# Sequence edits to a minibinder against DNA gyrase subunit A

A leucine midway along a target helix formed the center of the binding site, within a hydrophobic strip bordered by charged side chains. The target was DNA gyrase subunit A from Micrococcaceae, possibly a single domain of it, and the binder was a 90-residue helical minibinder.

Target sequence: MNHDERQLREELSILEALLQAMDRRGEVFQAIEDSEDVDEAIQRVGQLLGVGAIESRAVLDLQARRLTRDQRRKSAFRANELRSLLLNDL

Starting binder: MEEISDDMREIIIEIIQRLLRLVRRRANGHPLGPEFKKFLRVAASFIARLIDEGYPEASELYEVIQRFFNGEGDEEVAAALERIYDELAQ

In silico complex, binder last:
Amino acid sequence: MNHDERQLREELSILEALLQAMDRRGEVFQAIEDSEDVDEAIQRVGQLLGVGAIESRAVLDLQARRLTRDQRRKSAFRANELRSLLLNDL
Amino acid sequence: MEEISDDMREIIIEIIQRLLRLVRRRANGHPLGPEFKKFLRVAASFIARLIDEGYPEASELYEVIQRFFNGEGDEEVAAALERIYDELAQ
């Protein structure tokens, strides 16, 4: 396997870990919450997702940003109001 | 860590750099192999998730990935990717 293909697999591994974390947000959040420090969180998330430390660190960074941005986005979108409009089939 | 947009910017830049390599490979007559096609699918999914998670600045990149899939000319796709790269790497 050449260097470019190895880099591609590493890039893909990180992206797949991020997607998996997005699908398993509650489990990832709980693993982080159960941890006493960042190093323990990296280990727990890595074990949860079956990935290495590089992928785990990327997941931690994304998870923290998602929670903060998700709260702002829900307020900006008026998510409850949009859900009410979409429920007009009731 | 408080530099949420900088970390995400770096991930997006890495995706753009890989896409430019893929465009160059196709332009040189090399059909995309299964691993490169998988990368395109995963990258598109990741960018779509970023848009939904509150990173609307990724919308242009998502559109360029789709144009690449739809067979738009390699020169036009590469030019669009280069513009996005220049804006993010500033």

All structures and the effect of every edit were computed rather than measured. In the starting model, binder I15, F39, V42 and F46 surrounded the central leucine, target L15, while binder K38, R49 and E53 paired with target E16, D23 and R25. Each mutant was built from, and compared with, the parent sequence, meaning the best design up to that point.

## D52N and Y55S

Binder Y55, in the loop after helix 2, rested against target R69, whereas D52 in helix 2 had no steady target contact. The pair was computed to be unfavorable and was dropped. The mutant could not be placed reliably on the target. Losing the aromatic ring may have contributed, although the edits were not separated.

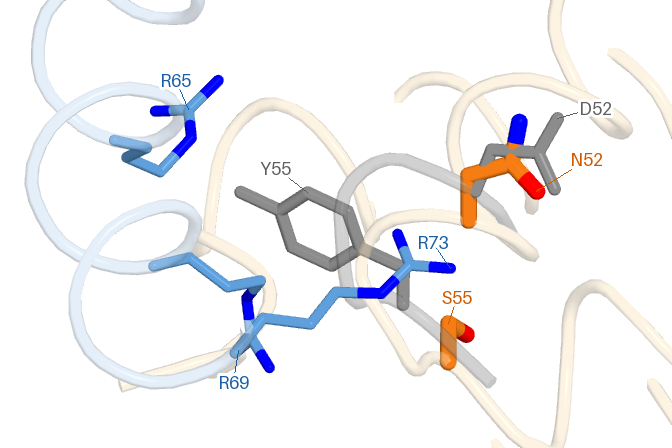
Y55S and D52N on the parent pose near target R65, R69 and R73, with old side chains gray, new ones orange and target residues blue. Each close-up shows one of several predicted models, with close polar atoms joined by dashes; the text goes by what most predictions agree on, which may be fewer bonds.

## E2R and E35L

Binder E35 in helix 2 formed a salt bridge with target R9, and the N-terminal E2 had no consistent partner. These edits were expected to help, and both entered the parent sequence. L35 lay against target E5, L8 and R9, R2 stayed unengaged, and binder S45 lost contact with target L19. Leucine plausibly extended the hydrophobic interface, though a charge effect from R2 remained possible.

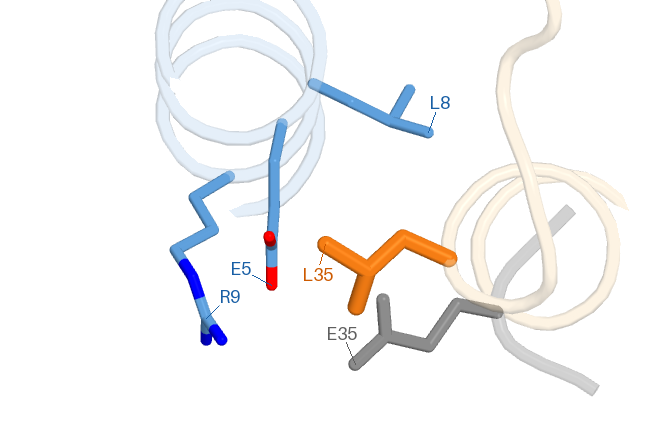
E35L beside target E5, L8 and R9.

## D7S, D52G and Y62F

In the updated parent sequence, D7 in helix 1 paired with target R25 and R66, while D52 and the helix 3 residue Y62 made no lasting target contact. The mutant was expected to reduce affinity sharply and was discarded. No dependable binding mode emerged. Glycine may have destabilized helix 2, but the contacts did not identify a cause.

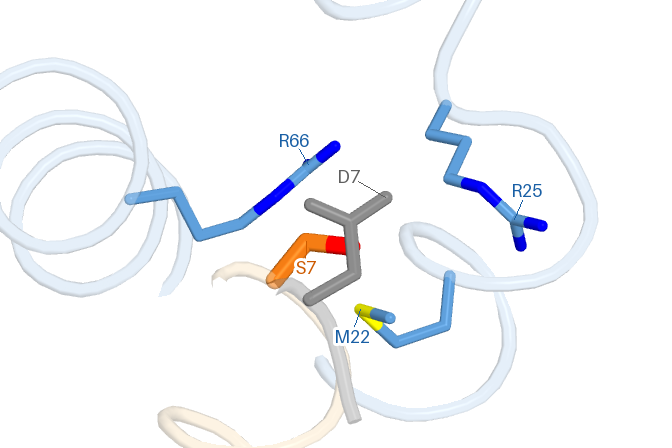
D7S on the parent pose, with target M22, R25 and R66.

## D6P, E10D and E14R

Along binder helix 1, D6 paired with target R73, E10 with target R65 and R69, and E14 with target R65. The combination was expected to hurt and was not kept. The binder docked differently, with P6 and D10 disengaged and R14 meeting target E16 and L19. Losing these salt bridges together, or placing proline in the helix, may have been responsible.

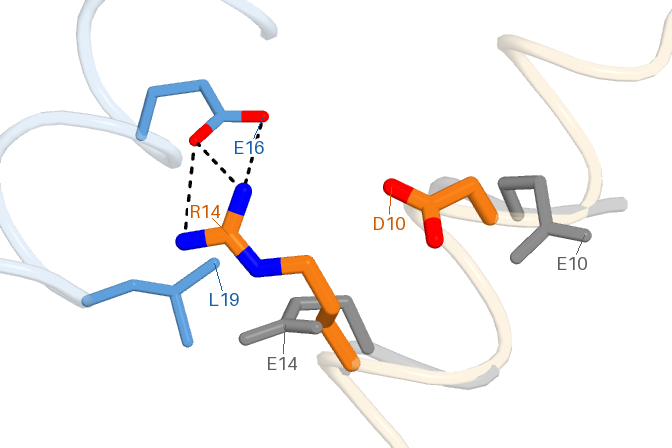
E14R and E10D near target E16 and L19, with the parent binder overlaid on the mutant pose.

## D7A and R25K

Binder D7 bridged to target R25 and R66, and the binder's own R25, farther along helix 1, engaged target D4 and Q7. Predicted affinity was essentially unchanged, so the parent sequence stood. In a shifted pose, A7 touched target D61 and K25 had no steady partner, suggesting that the original salt bridges were dispensable.

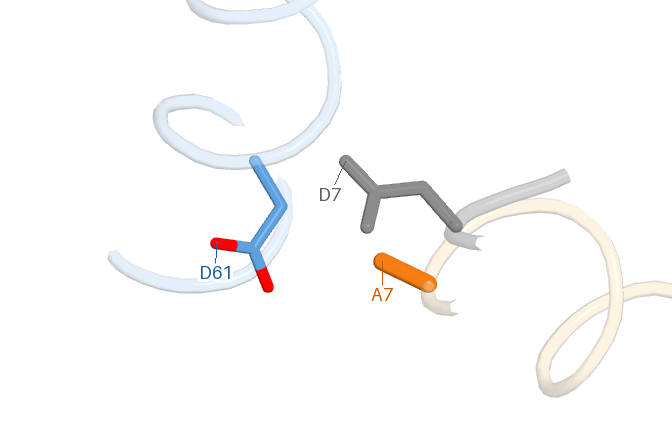
D7A beside target D61, with the parent binder superposed on the mutant pose.

## E10Q, I11M and R21K

In binder helix 1, E10 paired with target R65 and R69, I11 contacted target L18, L19 and M22, and R21 grazed target E11. The mutant was computed to be neutral and was not adopted. The pose shifted, leaving Q10 and K21 free and M11 against target L18. New contacts from binder S45 to target L19 and from binder R49 to the target M22 backbone may have offset the losses.

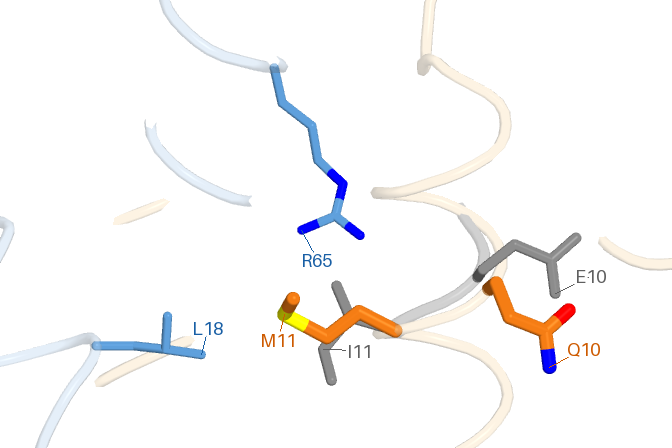
I11M and E10Q near target L18 and R65, with the parent binder laid onto the mutant pose.

## D7Q, M8E and L35R

Binder D7 paired with target R25 and R66, M8 brushed target M22 and R25, and L35 covered target E5, L8 and R9. These edits were computed to be strongly unfavorable and were rejected. The binder's placement became uncertain. Charges in place of hydrophobic side chains were a likely cause, and R35 may also have been repelled by target R9.

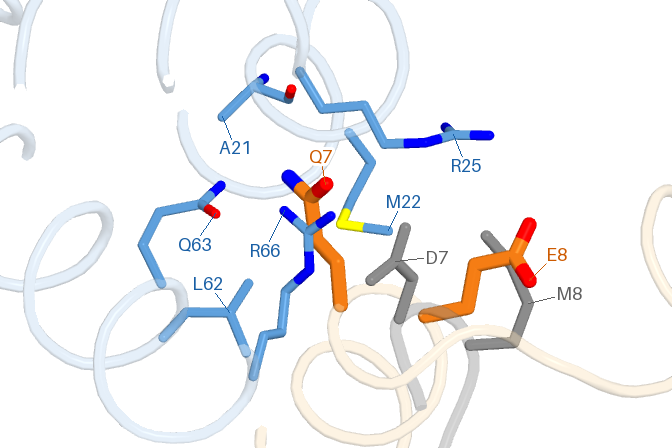
D7Q and M8E on the parent pose, near target M22, R25, L62 and R66.

## L35D, F39H and V42P

On binder helix 2, L35 lay over target L8 and its neighbors, while F39 and V42 both contacted target L12 and L15. The mutant was expected to hurt severely, and the parent sequence was retained. No reliable complex was obtained. Polar side chains probably suited the leucine strip poorly, and proline, lacking a backbone amide hydrogen, could have disrupted the helix.

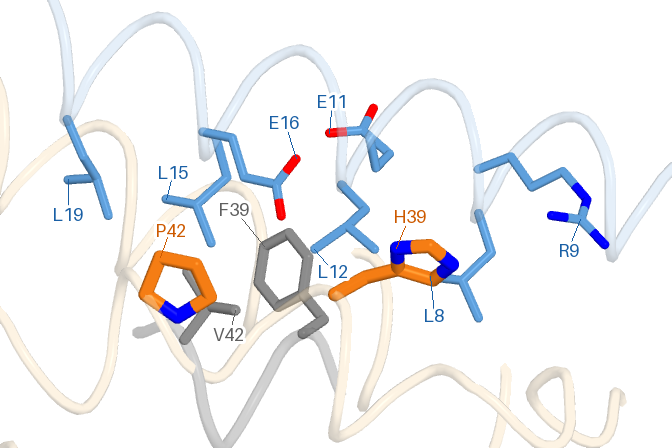
F39H and V42P on the parent pose, facing target L8, E11, L12, L15 and L19.

## R18E and R21L

Binder R18 in helix 1 paired with target E11 and touched target I14, while R21 only skimmed target E11. The edits were expected neither to help nor to hurt and were left out. After a shift in pose, E18 hydrogen-bonded to target Q7 and contacted target L8, and L21 lightly met target D4 and Q7. These contacts may have balanced the lost salt bridge and a new approach of binder E14 to the like-charged target E11.

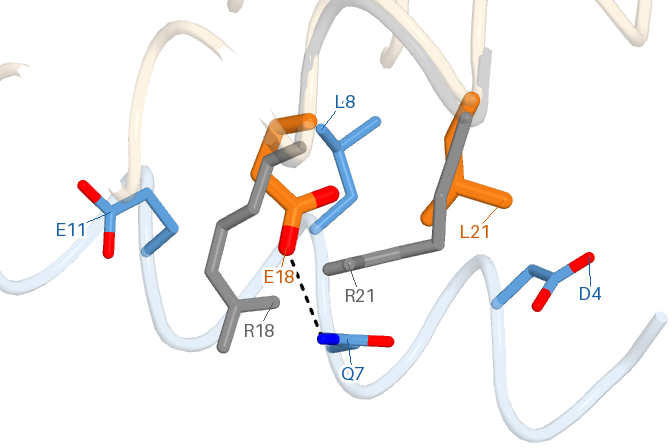
R18E and R21L near target D4, Q7, L8 and E11, with the parent binder overlaid on the mutant pose.

## L35H and K38R

Binder L35 sat against target E5, L8 and R9, and K38, a helical turn away, touched target L12. A large reduction in affinity was expected, and neither edit was kept. The model found no trustworthy pose. Because K38R preserved the charge, losing leucine seemed the likelier cause, although the bulkier arginine could not be excluded.

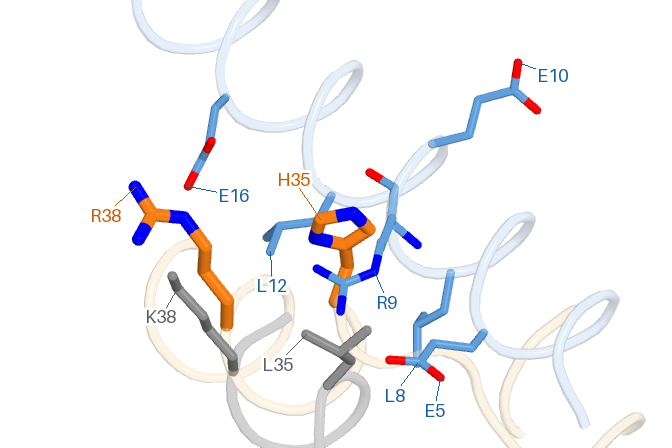
L35H and K38R on the parent pose, with target E5, L8, R9, L12 and E16.

## E14R and S45E

Binder E14 contacted target L18 and paired with target R65, whereas S45 in helix 2 had no steady partner. The mutant was expected to enhance affinity and became the parent sequence. E45 reached target L19, and R14 made only glancing contact with target I14. The longer side chain at 45 may have added packing, while arginine may have suited the acidic surface around target E11. E14R had earlier appeared in an unfavorable mutant, so the accompanying edits evidently mattered.

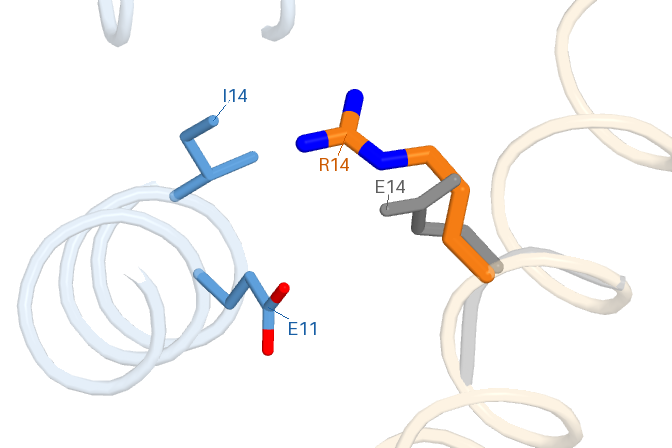
E14R near target E11 and I14, with the parent binder superposed on the mutant pose.

## R18Q and V42I

Binder R18 now bridged to target D4 and E11 and touched target L8, while V42 contacted target L12, L15 and E16. The computed effect was negligible, and the parent sequence stayed. I42 kept the valine's contacts, and Q18 kept target L8. Binder R14 gained a salt bridge to target E11 as binder R21 lost one, perhaps compensating for the charge removed at 18.

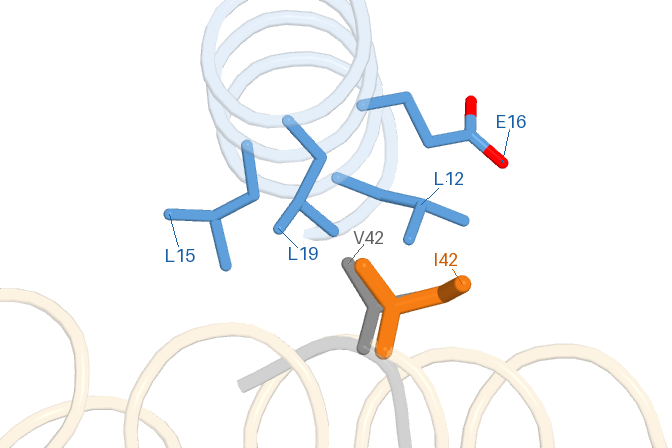
V42I among target L12, L15, E16 and L19.

## S5D and Y55W

The binder loop residues S5 and Y55 both touched target R65, and Y55 hydrogen-bonded to target R65 and R69. Affinity was expected to stay about the same, and the edits were not carried forward. D5 lost contact, while W55 lay against target R69. Aromatic packing may therefore have sufficed without the tyrosine's hydrogen bonds.

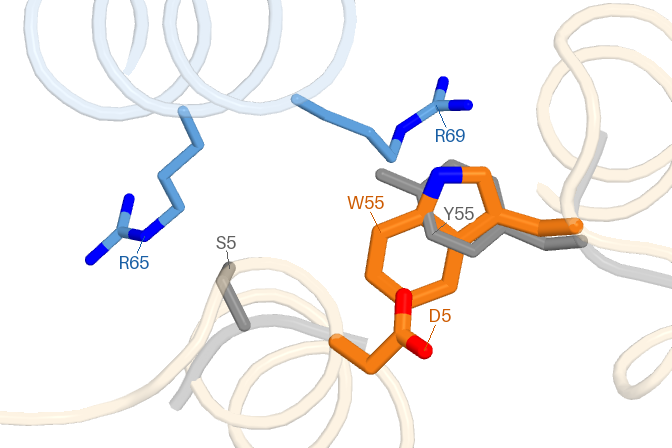
Y55W and S5D with target R65 and R69.

## K38R, F46N and E53Q

In binder helix 2, K38 paired with target E16, F46 nestled among target L15, L18, L19 and M22, and E53 paired with target R25 and R66. The set was computed to be highly unfavorable and was discarded. The mutant had no well-defined position on the target. A small polar asparagine probably left the hydrophobic patch unfilled, and glutamine could not form salt bridges, but no edit was isolated.

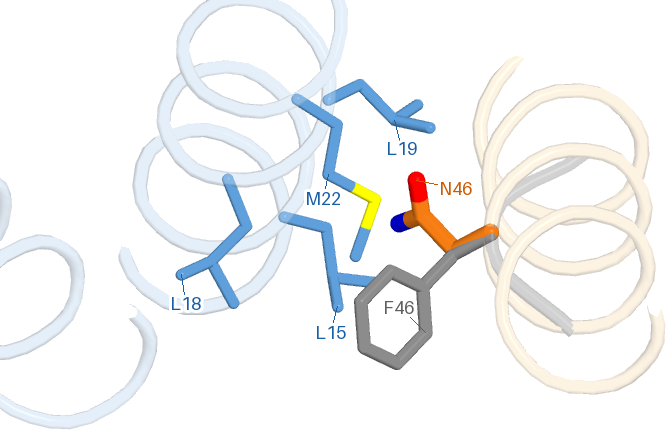
F46N on the parent pose, facing target L15, L18, L19 and M22.

## D7S, R18Q and N70R

Binder D7 now sat near the like-charged target D61, R18 paired with target D4 and E11, and N70 in helix 3 had no stable target contact. The mutant was computed to be favorable and replaced the parent sequence. S7 touched target D61, Q18 met target L8 and E11, and R70 remained unengaged. Binder R14 again paired with target E11. Since R18Q had been part of a neutral mutant, relief of repulsion at position 7 was a plausible explanation, though N70R could have contributed.

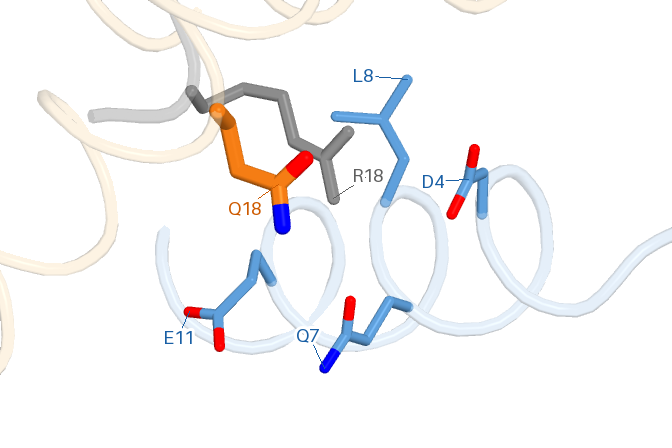
R18Q with target D4, Q7, L8 and E11.

## A44G and R49A

Binder R49 in helix 2 stretched across target L19 and M22 to pair with target D23, while A44 had no steady partner. The edits were expected to reduce affinity and were set aside. A49 retained only target M22, and G44 remained out of contact. Alanine probably lacked the reach and charge that suited this edge of the strip.

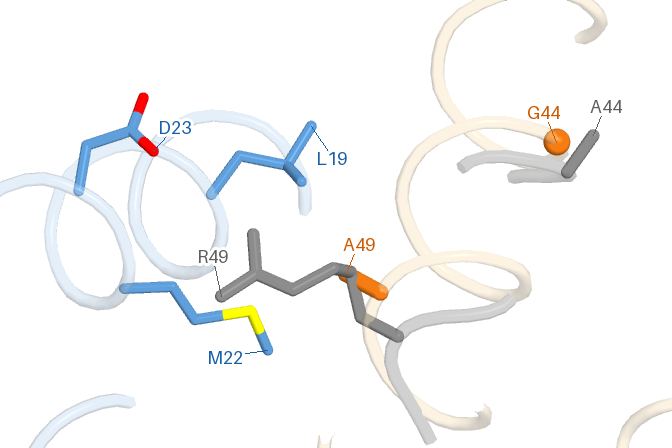
R49A and A44G with target L19, M22 and D23.

## F46Y and E53R

Binder F46 occupied the patch formed by target L15, L18, L19 and M22, and E53 bridged to target R25 and R66. This mutant was expected to hurt greatly and was rejected. The binder adopted a different pose, with both Y46 and R53 against target L8. A buried hydroxyl, a positive charge facing arginines, or both may have disfavored the original arrangement.

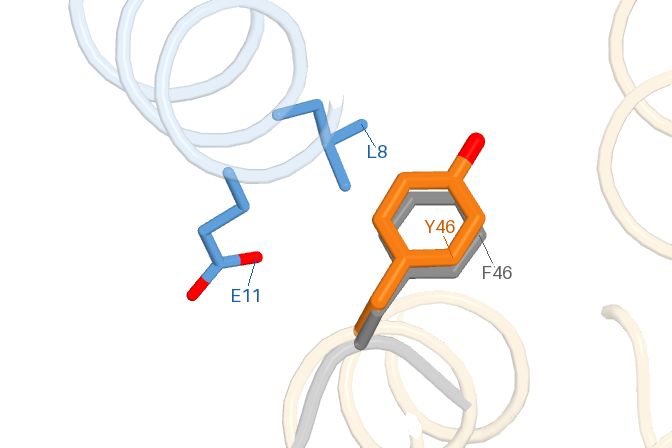
F46Y near target L8 and E11, with the parent binder laid onto the mutant pose.

## I11L, F36E and A44G

Binder I11 touched target L18, F36 in helix 2 contacted target E5 and L8, and A44 had no regular partner. The combination was expected to enhance affinity and was carried forward. L11 lay against target L15, E36 kept target L8, and G44 stayed unengaged. Binder R21 gained packing against target D4 and lost a hydrogen bond to target Q7. Leucine may have fitted the center of the strip better, but the gain could not be assigned to one edit.

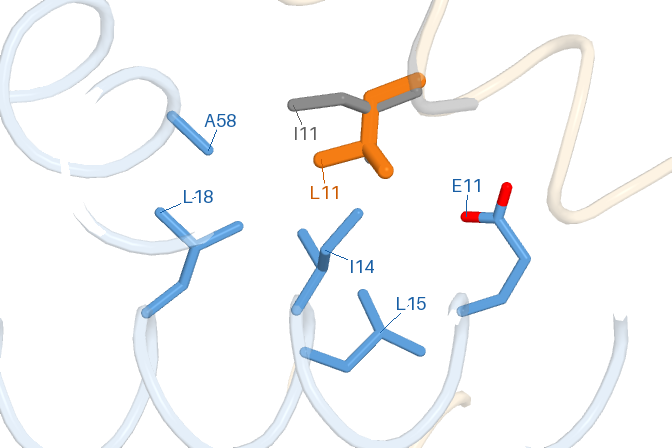
I11L among target E11, I14, L15, L18 and A58.

## The resulting design

The best design carried E2R, D7S, I11L, E14R, R18Q, E35L, F36E, A44G, S45E and N70R. It was computed to be far more favorable than the starting binder, and its interface was predicted with confidence.

Final binder: MREISDSMRELIIRIIQQLLRLVRRRANGHPLGPLEKKFLRVAGEFIARLIDEGYPEASELYEVIQRFFRGEGDEEVAAALERIYDELAQ

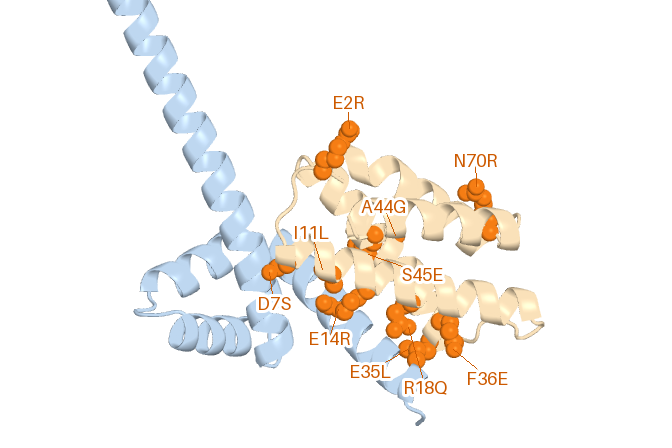
The whole final complex, with the target pale blue, the binder pale orange and side chains that differ from the start as orange spheres.

## What the predictions favored

The predictions favored hydrophobic coverage of the target strip from L8 to M22. Binder helix 2 supplied leucine at 35, phenylalanine at 39 and 46, and valine at 42, where isoleucine was also tolerated. From helix 1, binder L11 and I15 closed around target L15, and M8 met target L62.

Around this core, the favored designs placed complementary charges: binder R14 at target E11, R21 at target D4, K38 at target E16, R49 at target D23, and E53 at target R25 and R66. A small neutral residue at binder position 7 suited target D61, glutamate at 45 reached target L19, and an aromatic residue at 55 covered target R69. Binder positions 18 and 21 accepted varied side chains.

The models disfavored mutants that put polar or charged residues at binder positions 35, 39 or 46, introduced proline into an interface helix, shortened R49 or Y55, or removed the negative charge at 52 or 53. Because every mutant combined edits, these preferences for individual positions remained inferences.